The target is a DUF3368 domain-containing protein from Archaea.

Target sequence: MDASVFIAFYTELKMGYLLTSMQKQGYEILIPEYILRNEIKTDLDMLHKAIKKGEIRILPQIRDEDIEELRFRFPFLNRGELEVIWWGKYFKGVSKNYWCVLDDGKARKAAQKLEIEIIGTLGIIETLNELEIISKDERKEICEKLRNKGFRMPKSYQC

Starting minibinder sequence: NSSDDNQNGAGMSVAALRKLFRKALESGDEERLRRFFRRTPGAAERNLPELLEDARAAGVSDERVAELRRS

Predicted structure:
Amino acid sequence: MDASVFIAFYTELKMGYLLTSMQKQGYEILIPEYILRNEIKTDLDMLHKAIKKGEIRILPQIRDEDIEELRFRFPFLNRGELEVIWWGKYFKGVSKNYWCVLDDGKARKAAQKLEIEIIGTLGIIETLNELEIISKDERKEICEKLRNKGFRMPKSYQC
Amino acid sequence: NSSDDNQNGAGMSVAALRKLFRKALESGDEERLRRFFRRTPGAAERNLPELLEDARAAGVSDERVAELRRS
């Protein structure tokens, strides 16, 4: 899961518990170590508590020589996005059930070119509603809050 | 992880995948079913026998599932 998605849930919405409630449904919430160390820069006490409880698992940082091919192929992606995609390639290669959680359009296109399964913040919110963790009205309210804070959505997307 | 049918260390369990599919089946919403297959094509392929079992229990034929996967 890239930094923008963690920031949306833990900082912008203050609803990080929604991500950890998915764990009870059989989802593992994974964060690359690089993103945790270098891209999440705000005070995220709830995120750190979730990690300490084992509700969020840390993926080891990828060595520079192992990420280099992706960096060459997708030079406009930041390191955090490359780490998410690298792990997506790994999980696909070992036949795991996974999503790469990405919001950035270029990162999503790169993952699609690699035939990596993806979901964004809006897709997670839709999934939370489909799992009945949040109501239809709650989904709409969260979506409108994101829009009001400047989250970019498809022009025709209905909250 | 607590289940042998879960793939170690990543993503979503087979149970989580099936629960999401069953919710889509219960909804009667064709778009939710198509969205499920659009978002999880690899996971659906790997777990197709289990998903077909869930679909049959909800009155959805194997042929209908195949059609939904092609969309």
């Amino acid at each position: 899961m890239d930094a923008s998605v963690f920031i949306a849930f833990y900082t912008e919405l203050k609803m990080g518990y929604l991500l950890t409630s998915m764990q009870k449904q059989g989802y593992e919430i994974l964060i690359p170590e690089y993103i945790l160390r270098n891209e999440i820069k705000t005070d995220l006490d709830m995120l750190h508590k979730a990690i300490k409880k084992g509700e969020i698992r840390i993926l080891p940082q990828i060595r520079d020589e192992d990420i280099e091919e992706l960096r060459f192929r997708f030079p406009f992606l930041n390191r955090g996005e490359l780490e998410v995609i690298w792990w997506g390639k790994y999980f696909k290669g070992v036949s795991k059930n996974y999503w790469c959680v990405l919001d950035d359009g270029k990162a999503r296109k790169a993952a699609q070119k690699l035939e990596i399964e993806i979901i964004g913040t809006l897709g997670i919110i839709e999934t939370l509603n489909e799992l009945e963790i949040i109501s239809k009205d709650e989904r709409k309210e969260i979506c409108e809050k994101l829009r009001n804070k400047g989250f970019r959505m498809p022009k025709s997307y209905q909250c | 992880n607590s289940s042998d049918d879960n793939q170690n260390g990543a993503g979503m369990s087979v149970a989580a995948l099936r629960k999401l599919f069953r919710k889509a089946l219960e909804s009667g919403d064709e778009e939710r079913l198509r969205r499920f297959f659009r978002r999880t094509p690899g996971a659906a392929e790997r777990n197709l026998p289990e998903l077909l079992e869930d679909a049959r229990a909800a009155g959805v034929s194997d042929e209908r599932v195949a059609e939904l996967r092609r969309s």

All structures and binding outcomes described here come from computation rather than experiment.

The first mutant of the binder combines p.Ala10His with p.Lys23Val and ranks lower than the starting design. Originally, Ala10 in the binder's strand rests against target Phe91 and Lys96, while Lys23 in its first helix forms a salt bridge with target Glu132. Valine cannot keep that bridge, but the mutant has no reliable pose from which to apportion the loss.

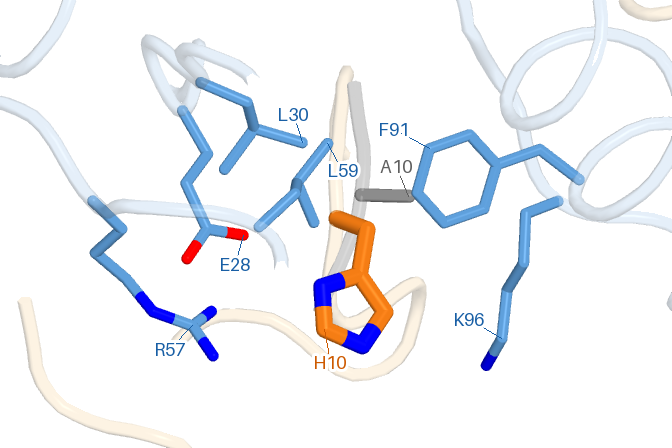
The p.Ala10His site, with the old side chain gray, the new one orange, and target residues including Phe91 and Lys96 blue. Here and below, any dashes link polar atoms that lie close in one sampled model; only those that persist from model to model count as bonds in the text.

With p.Gly9Val, the modelled interaction gets much stronger. Glycine only grazes the target, whereas valine, in a shifted pose, forms a backbone hydrogen bond with target Leu30 and packs against Leu30, Leu59 and Phe91. Binder Asn8 also gains backbone pairing with target Val101. A β-branched hydrophobic residue probably both steadies the strand and covers this nonpolar patch. The mutant becomes the current lead.

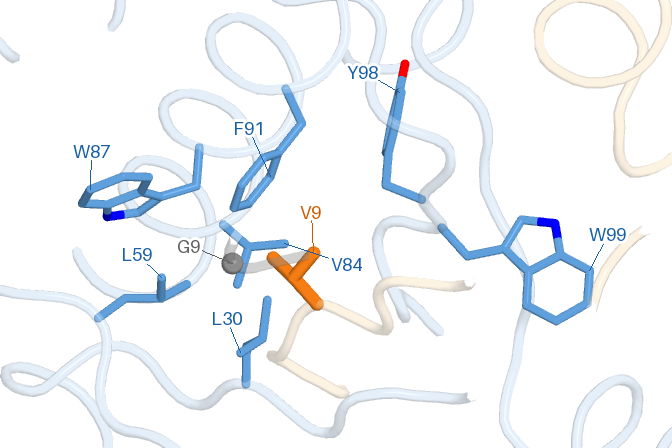
The p.Gly9Val site near target Leu30, Leu59 and Phe91, with the old binder superimposed on the new pose.

Pairing p.Ser13Glu with p.Arg39Met brings a large predicted loss. In the current lead, Ser13 pairs its backbone with target Gly26, and Arg39, in the second helix, contacts target Trp99 and Ile119 and forms a salt bridge with Glu126. The mutant cannot be placed confidently, leaving each substitution's role unresolved.

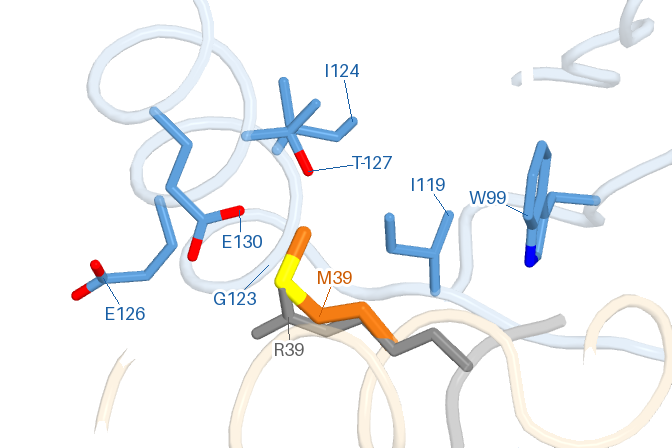
The p.Arg39Met site with target Trp99, Ile119 and Glu126.

The combination of p.Gln7Ala and p.Leu20Phe is predicted to be deleterious. Binder loop residue 7 exchanges target Glu81 for Val84, while the phenylalanine keeps leucine's partners, target Thr127 and Leu131. Elsewhere, binder Arg39 and Pro41 lose their packing against target Ile119 and Glu117, respectively, a disturbance that either substitution could cause.

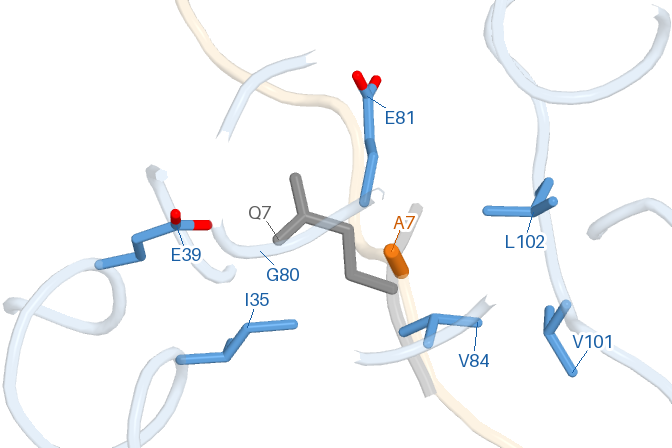
The p.Gln7Ala site with target Glu81 and Val84.

A mutant carrying p.Arg39Val and p.Ala43Gly ranks far below the current lead. No dependable pose emerges. Valine cannot form the salt bridge to target Glu126, and glycine removes a methyl group near target Asn97 and may loosen the binder's third helix, but these effects are not separated here.

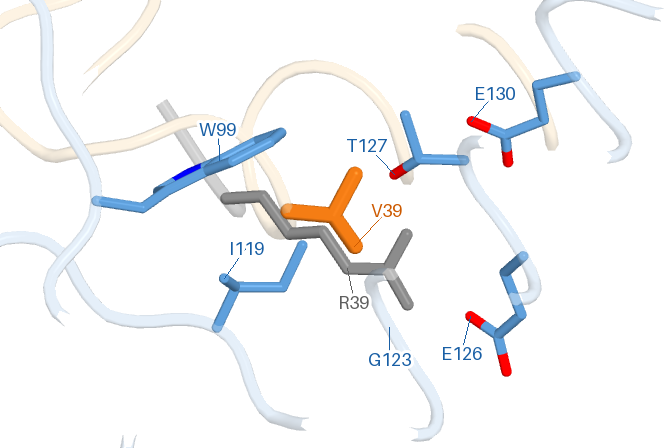
The p.Arg39Val site near target Trp99 and Glu126, with the mutant superimposed on the earlier pose.

On its own, p.Thr40Asn is predicted to be neutral. Both residues pack against target Trp99 from a binder loop, and asparagine adds a hydrogen bond to it. That bond may merely repay the cost of removing water from the amide, and threonine is retained.

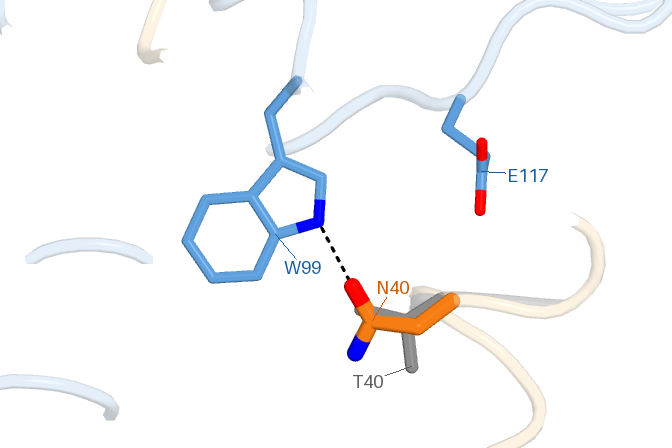
The p.Thr40Asn site with target Trp99 and Glu117.

The modelled interaction gets much weaker with p.Leu20Val. From the binder's first helix, leucine reaches both target Thr127 and Leu131, whereas valine reaches only Leu131. A new salt bridge between binder Arg39 and target Glu130 does not compensate. Valine is probably too short for this patch, and it is also less suited to a helix.

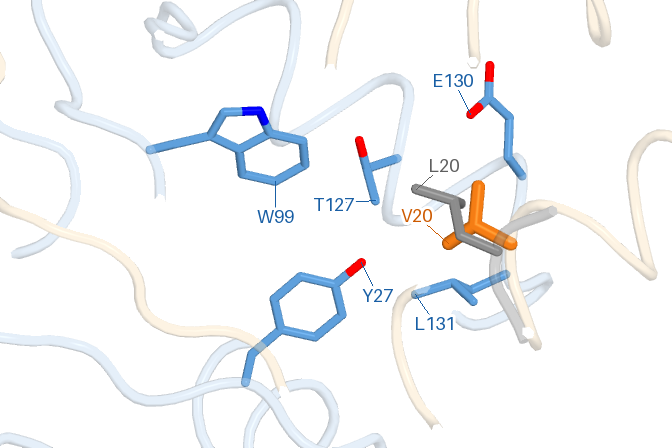
The p.Leu20Val site with target Thr127 and Leu131.

Together, p.Ala10Asn and p.Arg46Tyr are predicted to be strongly deleterious. In the current lead, Ala10 pairs its backbone with target Trp99, while Arg46 in the third helix touches target Ser95, hydrogen-bonds to Asn97 and the Lys96 backbone, and forms a salt bridge with Glu117. Tyrosine is unlikely to reproduce this network, and asparagine may disfavor the strand, but the mutant's pose is too uncertain to confirm either idea.

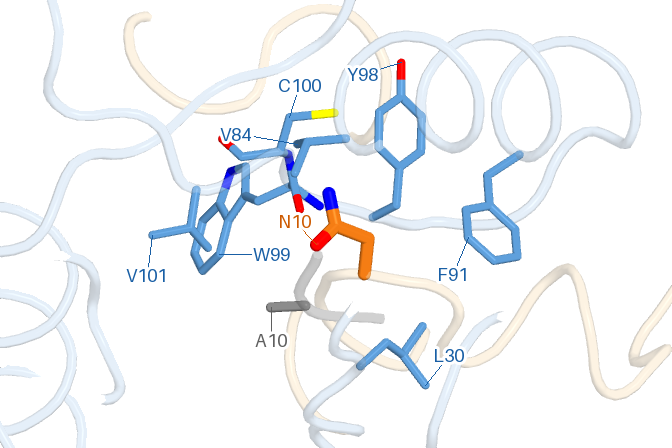
The p.Ala10Asn site near target Tyr98 and Trp99, with the mutant superimposed on the earlier pose.

The charge reversal p.Lys23Glu gives a predicted loss. The salt bridge with target Glu132 is replaced by two neighboring negative charges, and binder Arg39 no longer packs against target Ile119. Repulsion is the likely explanation, suggesting that this acidic region prefers a positive partner.

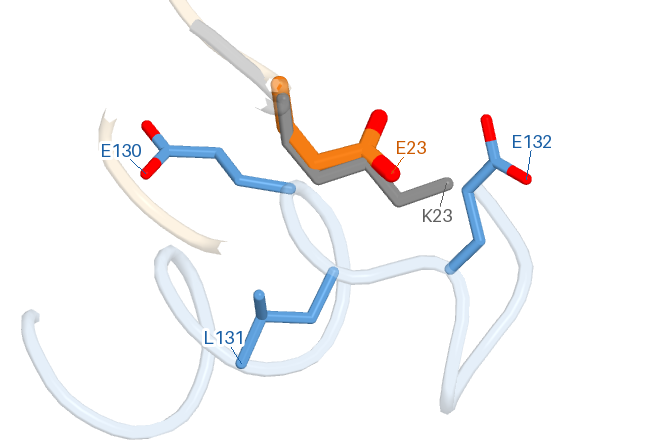
The p.Lys23Glu site with target Glu130 and Glu132.

With p.Ser2Asn, the ranking is essentially unchanged and the current lead stands. Serine has no persistent partner, and asparagine only brushes target Asn78, so this end of the binder appears to contribute little.

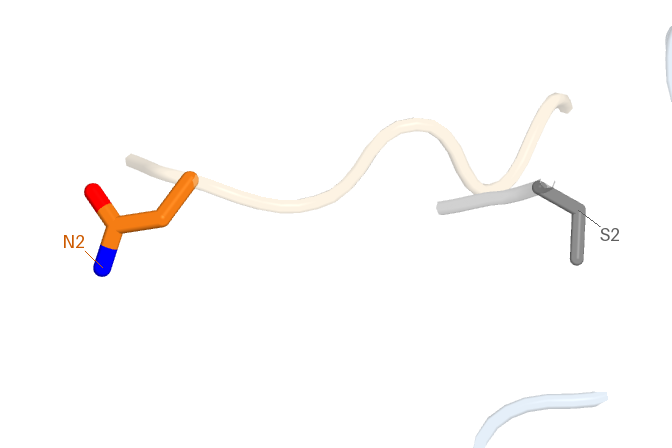
The p.Ser2Asn site, with the old binder superimposed on the new pose and no target residue near enough to draw.

Combining p.Asp5Gln with p.Gly11Leu is predicted to be beneficial. Aspartate lies near the like-charged target Glu39 and Glu81, whereas the neutral glutamine rests against target Asp104. In the binder's strand, leucine keeps glycine's backbone bond to target Glu28 and adds packing against Leu30, Phe91 and Tyr98. Relief of repulsion and greater hydrophobic burial could both contribute. Both substitutions join p.Gly9Val in the current lead.

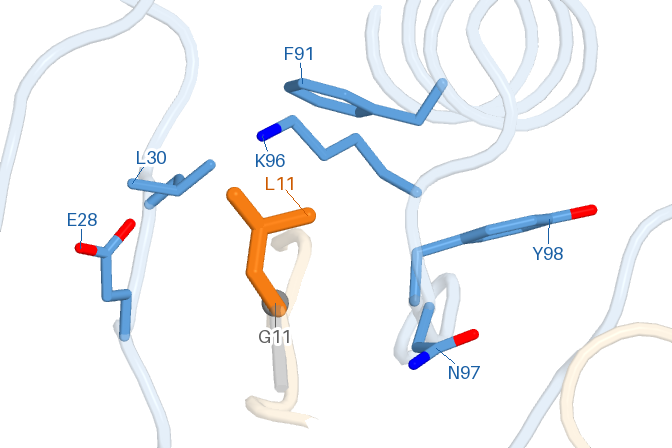
The p.Gly11Leu site with target Leu30, Phe91 and Tyr98.

The mutant with p.Leu11Phe and p.Ala16Tyr ranks level with the current lead and is not carried forward. Phenylalanine keeps leucine's contacts and adds packing against target Glu28 and Lys96. Tyrosine, in the first helix, extends beyond target Gly26 and Tyr27 to Gln25 and Leu131. However, binder Asn8 loses target Phe6 and binder Met12 loses target Tyr27, so the larger rings may only redistribute the packing.

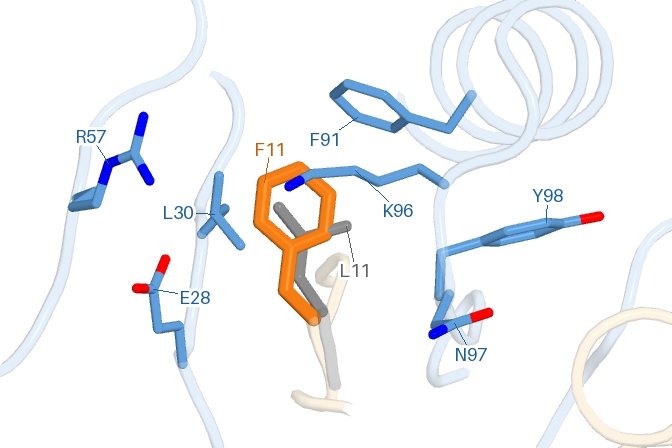
The p.Leu11Phe site with target Glu28, Phe91, Lys96 and Tyr98.

Introducing p.Asn8Met with p.Arg39Val produces no appreciable predicted change, and neither is kept. Methionine preserves the backbone pairing with target Val101 but loses Phe6. Valine keeps the backbone hydrogen bond to target Trp99 while giving up Ile119 and Glu126, and binder Arg35 gains hydrogen bonds to target Gly123 and Thr127, perhaps in compensation. The Arg39 salt bridge is thus dispensable in this setting. This casts suspicion on the substitutions that accompanied its earlier removal, although the backgrounds differ.

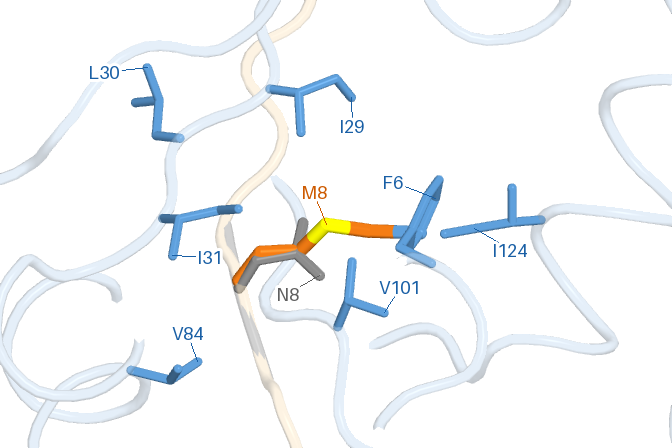
The p.Asn8Met site with target Phe6 and Val101.

A large predicted loss follows from p.Gln7Trp with p.Ser13Tyr. Tryptophan replaces glancing contacts with packing against target residues including Val5, Phe6 and Ile35. Tyrosine abandons serine's backbone bond to target Gly26 and pairs instead with Asn97, the partner of binder Met12 in the current lead. This suggests a disturbed strand alignment, though neither substitution is tested alone.

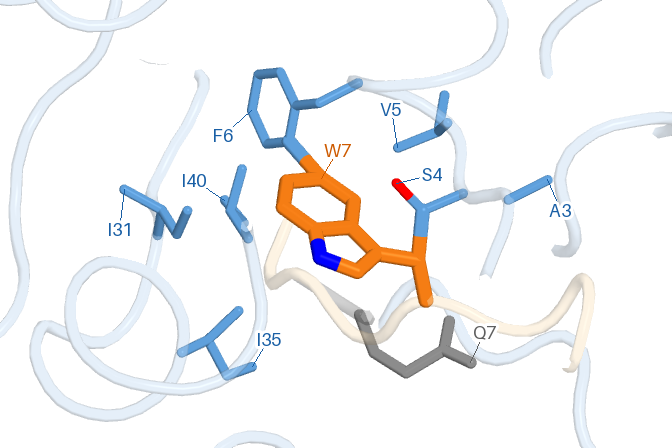
The p.Gln7Trp site with target Val5, Phe6 and Ile35.

The pair p.Gln5Phe and p.Thr40Ile is predicted to be neutral, leaving the current lead in place. Phenylalanine gives up target Asp104 and only skims nearby residues, while isoleucine lies against target Trp99 as threonine does. Binder position 40 appears to accept both polar and nonpolar side chains of modest size.

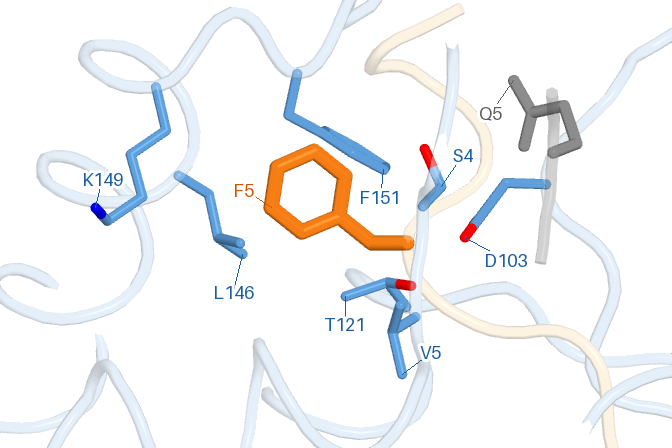
The p.Gln5Phe site near target Ser4, Val5 and Asp103, with the old binder superimposed on the new pose.

The modelled interaction holds steady with p.Asp4Pro and p.Gln7Asn, which are not adopted. Proline settles against target Met1, Val5, Gly150 and Phe151, whereas aspartate makes little contact, and binder residue 7 remains loosely engaged. The contacts do not explain why the added packing brings no gain.

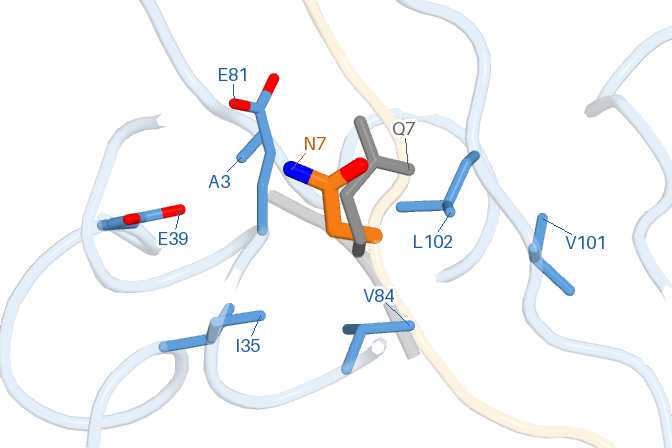
The p.Gln7Asn site with target Ile35, Glu81 and Val84.

The substitution p.Arg32Lys ranks about the same as the current lead, which is retained. Both side chains reach from the binder's second helix to target Glu130, suggesting that either long, basic residue serves.

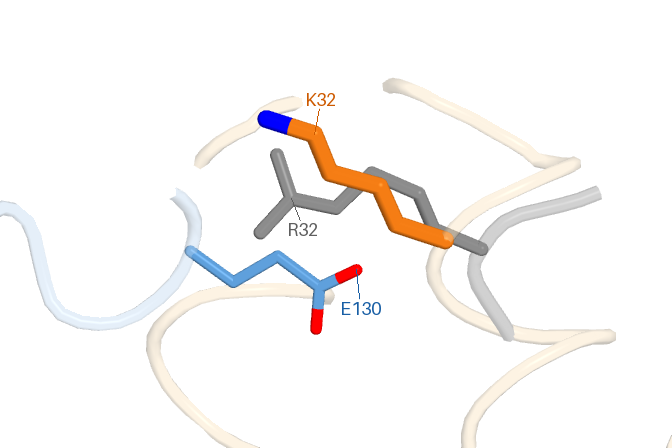
The p.Arg32Lys site with target Glu130.

With p.Val9Lys and p.Ala16Phe, the modelled interaction becomes far weaker. Lysine loses valine's backbone bond to target Leu30 and its hydrophobic packing, the pose shifts, and binder Asn8 separates from target Val101. Phenylalanine broadens alanine's contacts to include target Met22, Trp99 and Leu131. Because an aromatic residue at binder position 16 is tolerated in an earlier mutant, a charge at the nonpolar site of Val9 is the likelier cause, though it is not isolated.

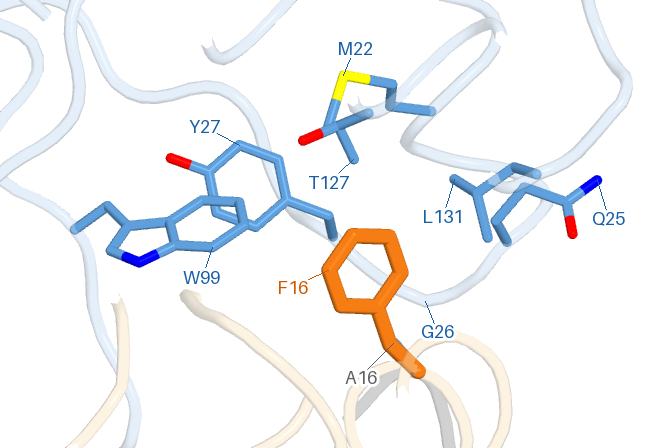
The p.Ala16Phe site with target Met22, Tyr27, Trp99 and Leu131.

The best design overall carries p.Asp5Gln, p.Gly9Val and p.Gly11Leu. It ranks far higher than the starting design, and its interface is predicted with confidence.

Final sequence: NSSDQNQNVALMSVAALRKLFRKALESGDEERLRRFFRRTPGAAERNLPELLEDARAAGVSDERVAELRRS

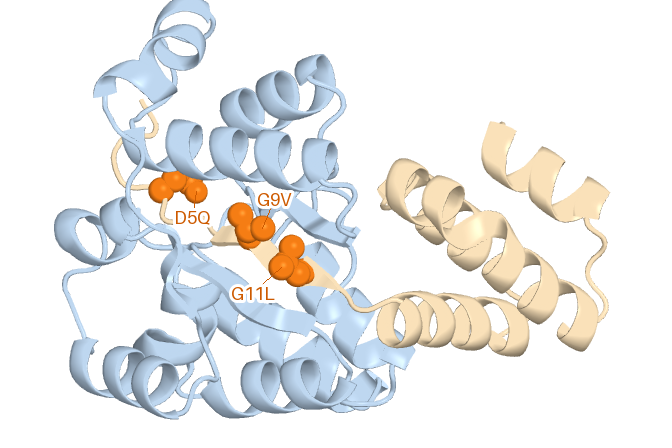
The final complex, with the target pale blue, the binder pale orange, and side chains that differ from the start as orange spheres.

For this target, the predictions favor a binder whose residues 8 to 13 pair through their backbone with target Gly26, Glu28 and Leu30 on one side and Asn97, Trp99 and Val101 on the other. This strand is best served by hydrophobic side chains: valine at 9, the clearest single gain, and leucine or phenylalanine at 11, both covering target Leu30 and Phe91. Binder Met12, which is never varied, packs against target Tyr27 and Trp99.

Around the strand, the favored binder has leucine at 20 to span target Thr127 and Leu131, a positive charge at 23 facing target Glu132 and, on less direct evidence, Arg46 facing target Glu117 and an uncharged residue at 5. Binder positions 2, 4, 32 and 40 tolerate the changes tried. The predictions argue against shortening Leu20 or making residue 23 acidic. From paired substitutions only, they also caution against a charge at 9, larger residues at 10 or 13, and glycine at 43. Extra bulk offers no predicted advantage when it comes at the expense of the strand's existing contacts.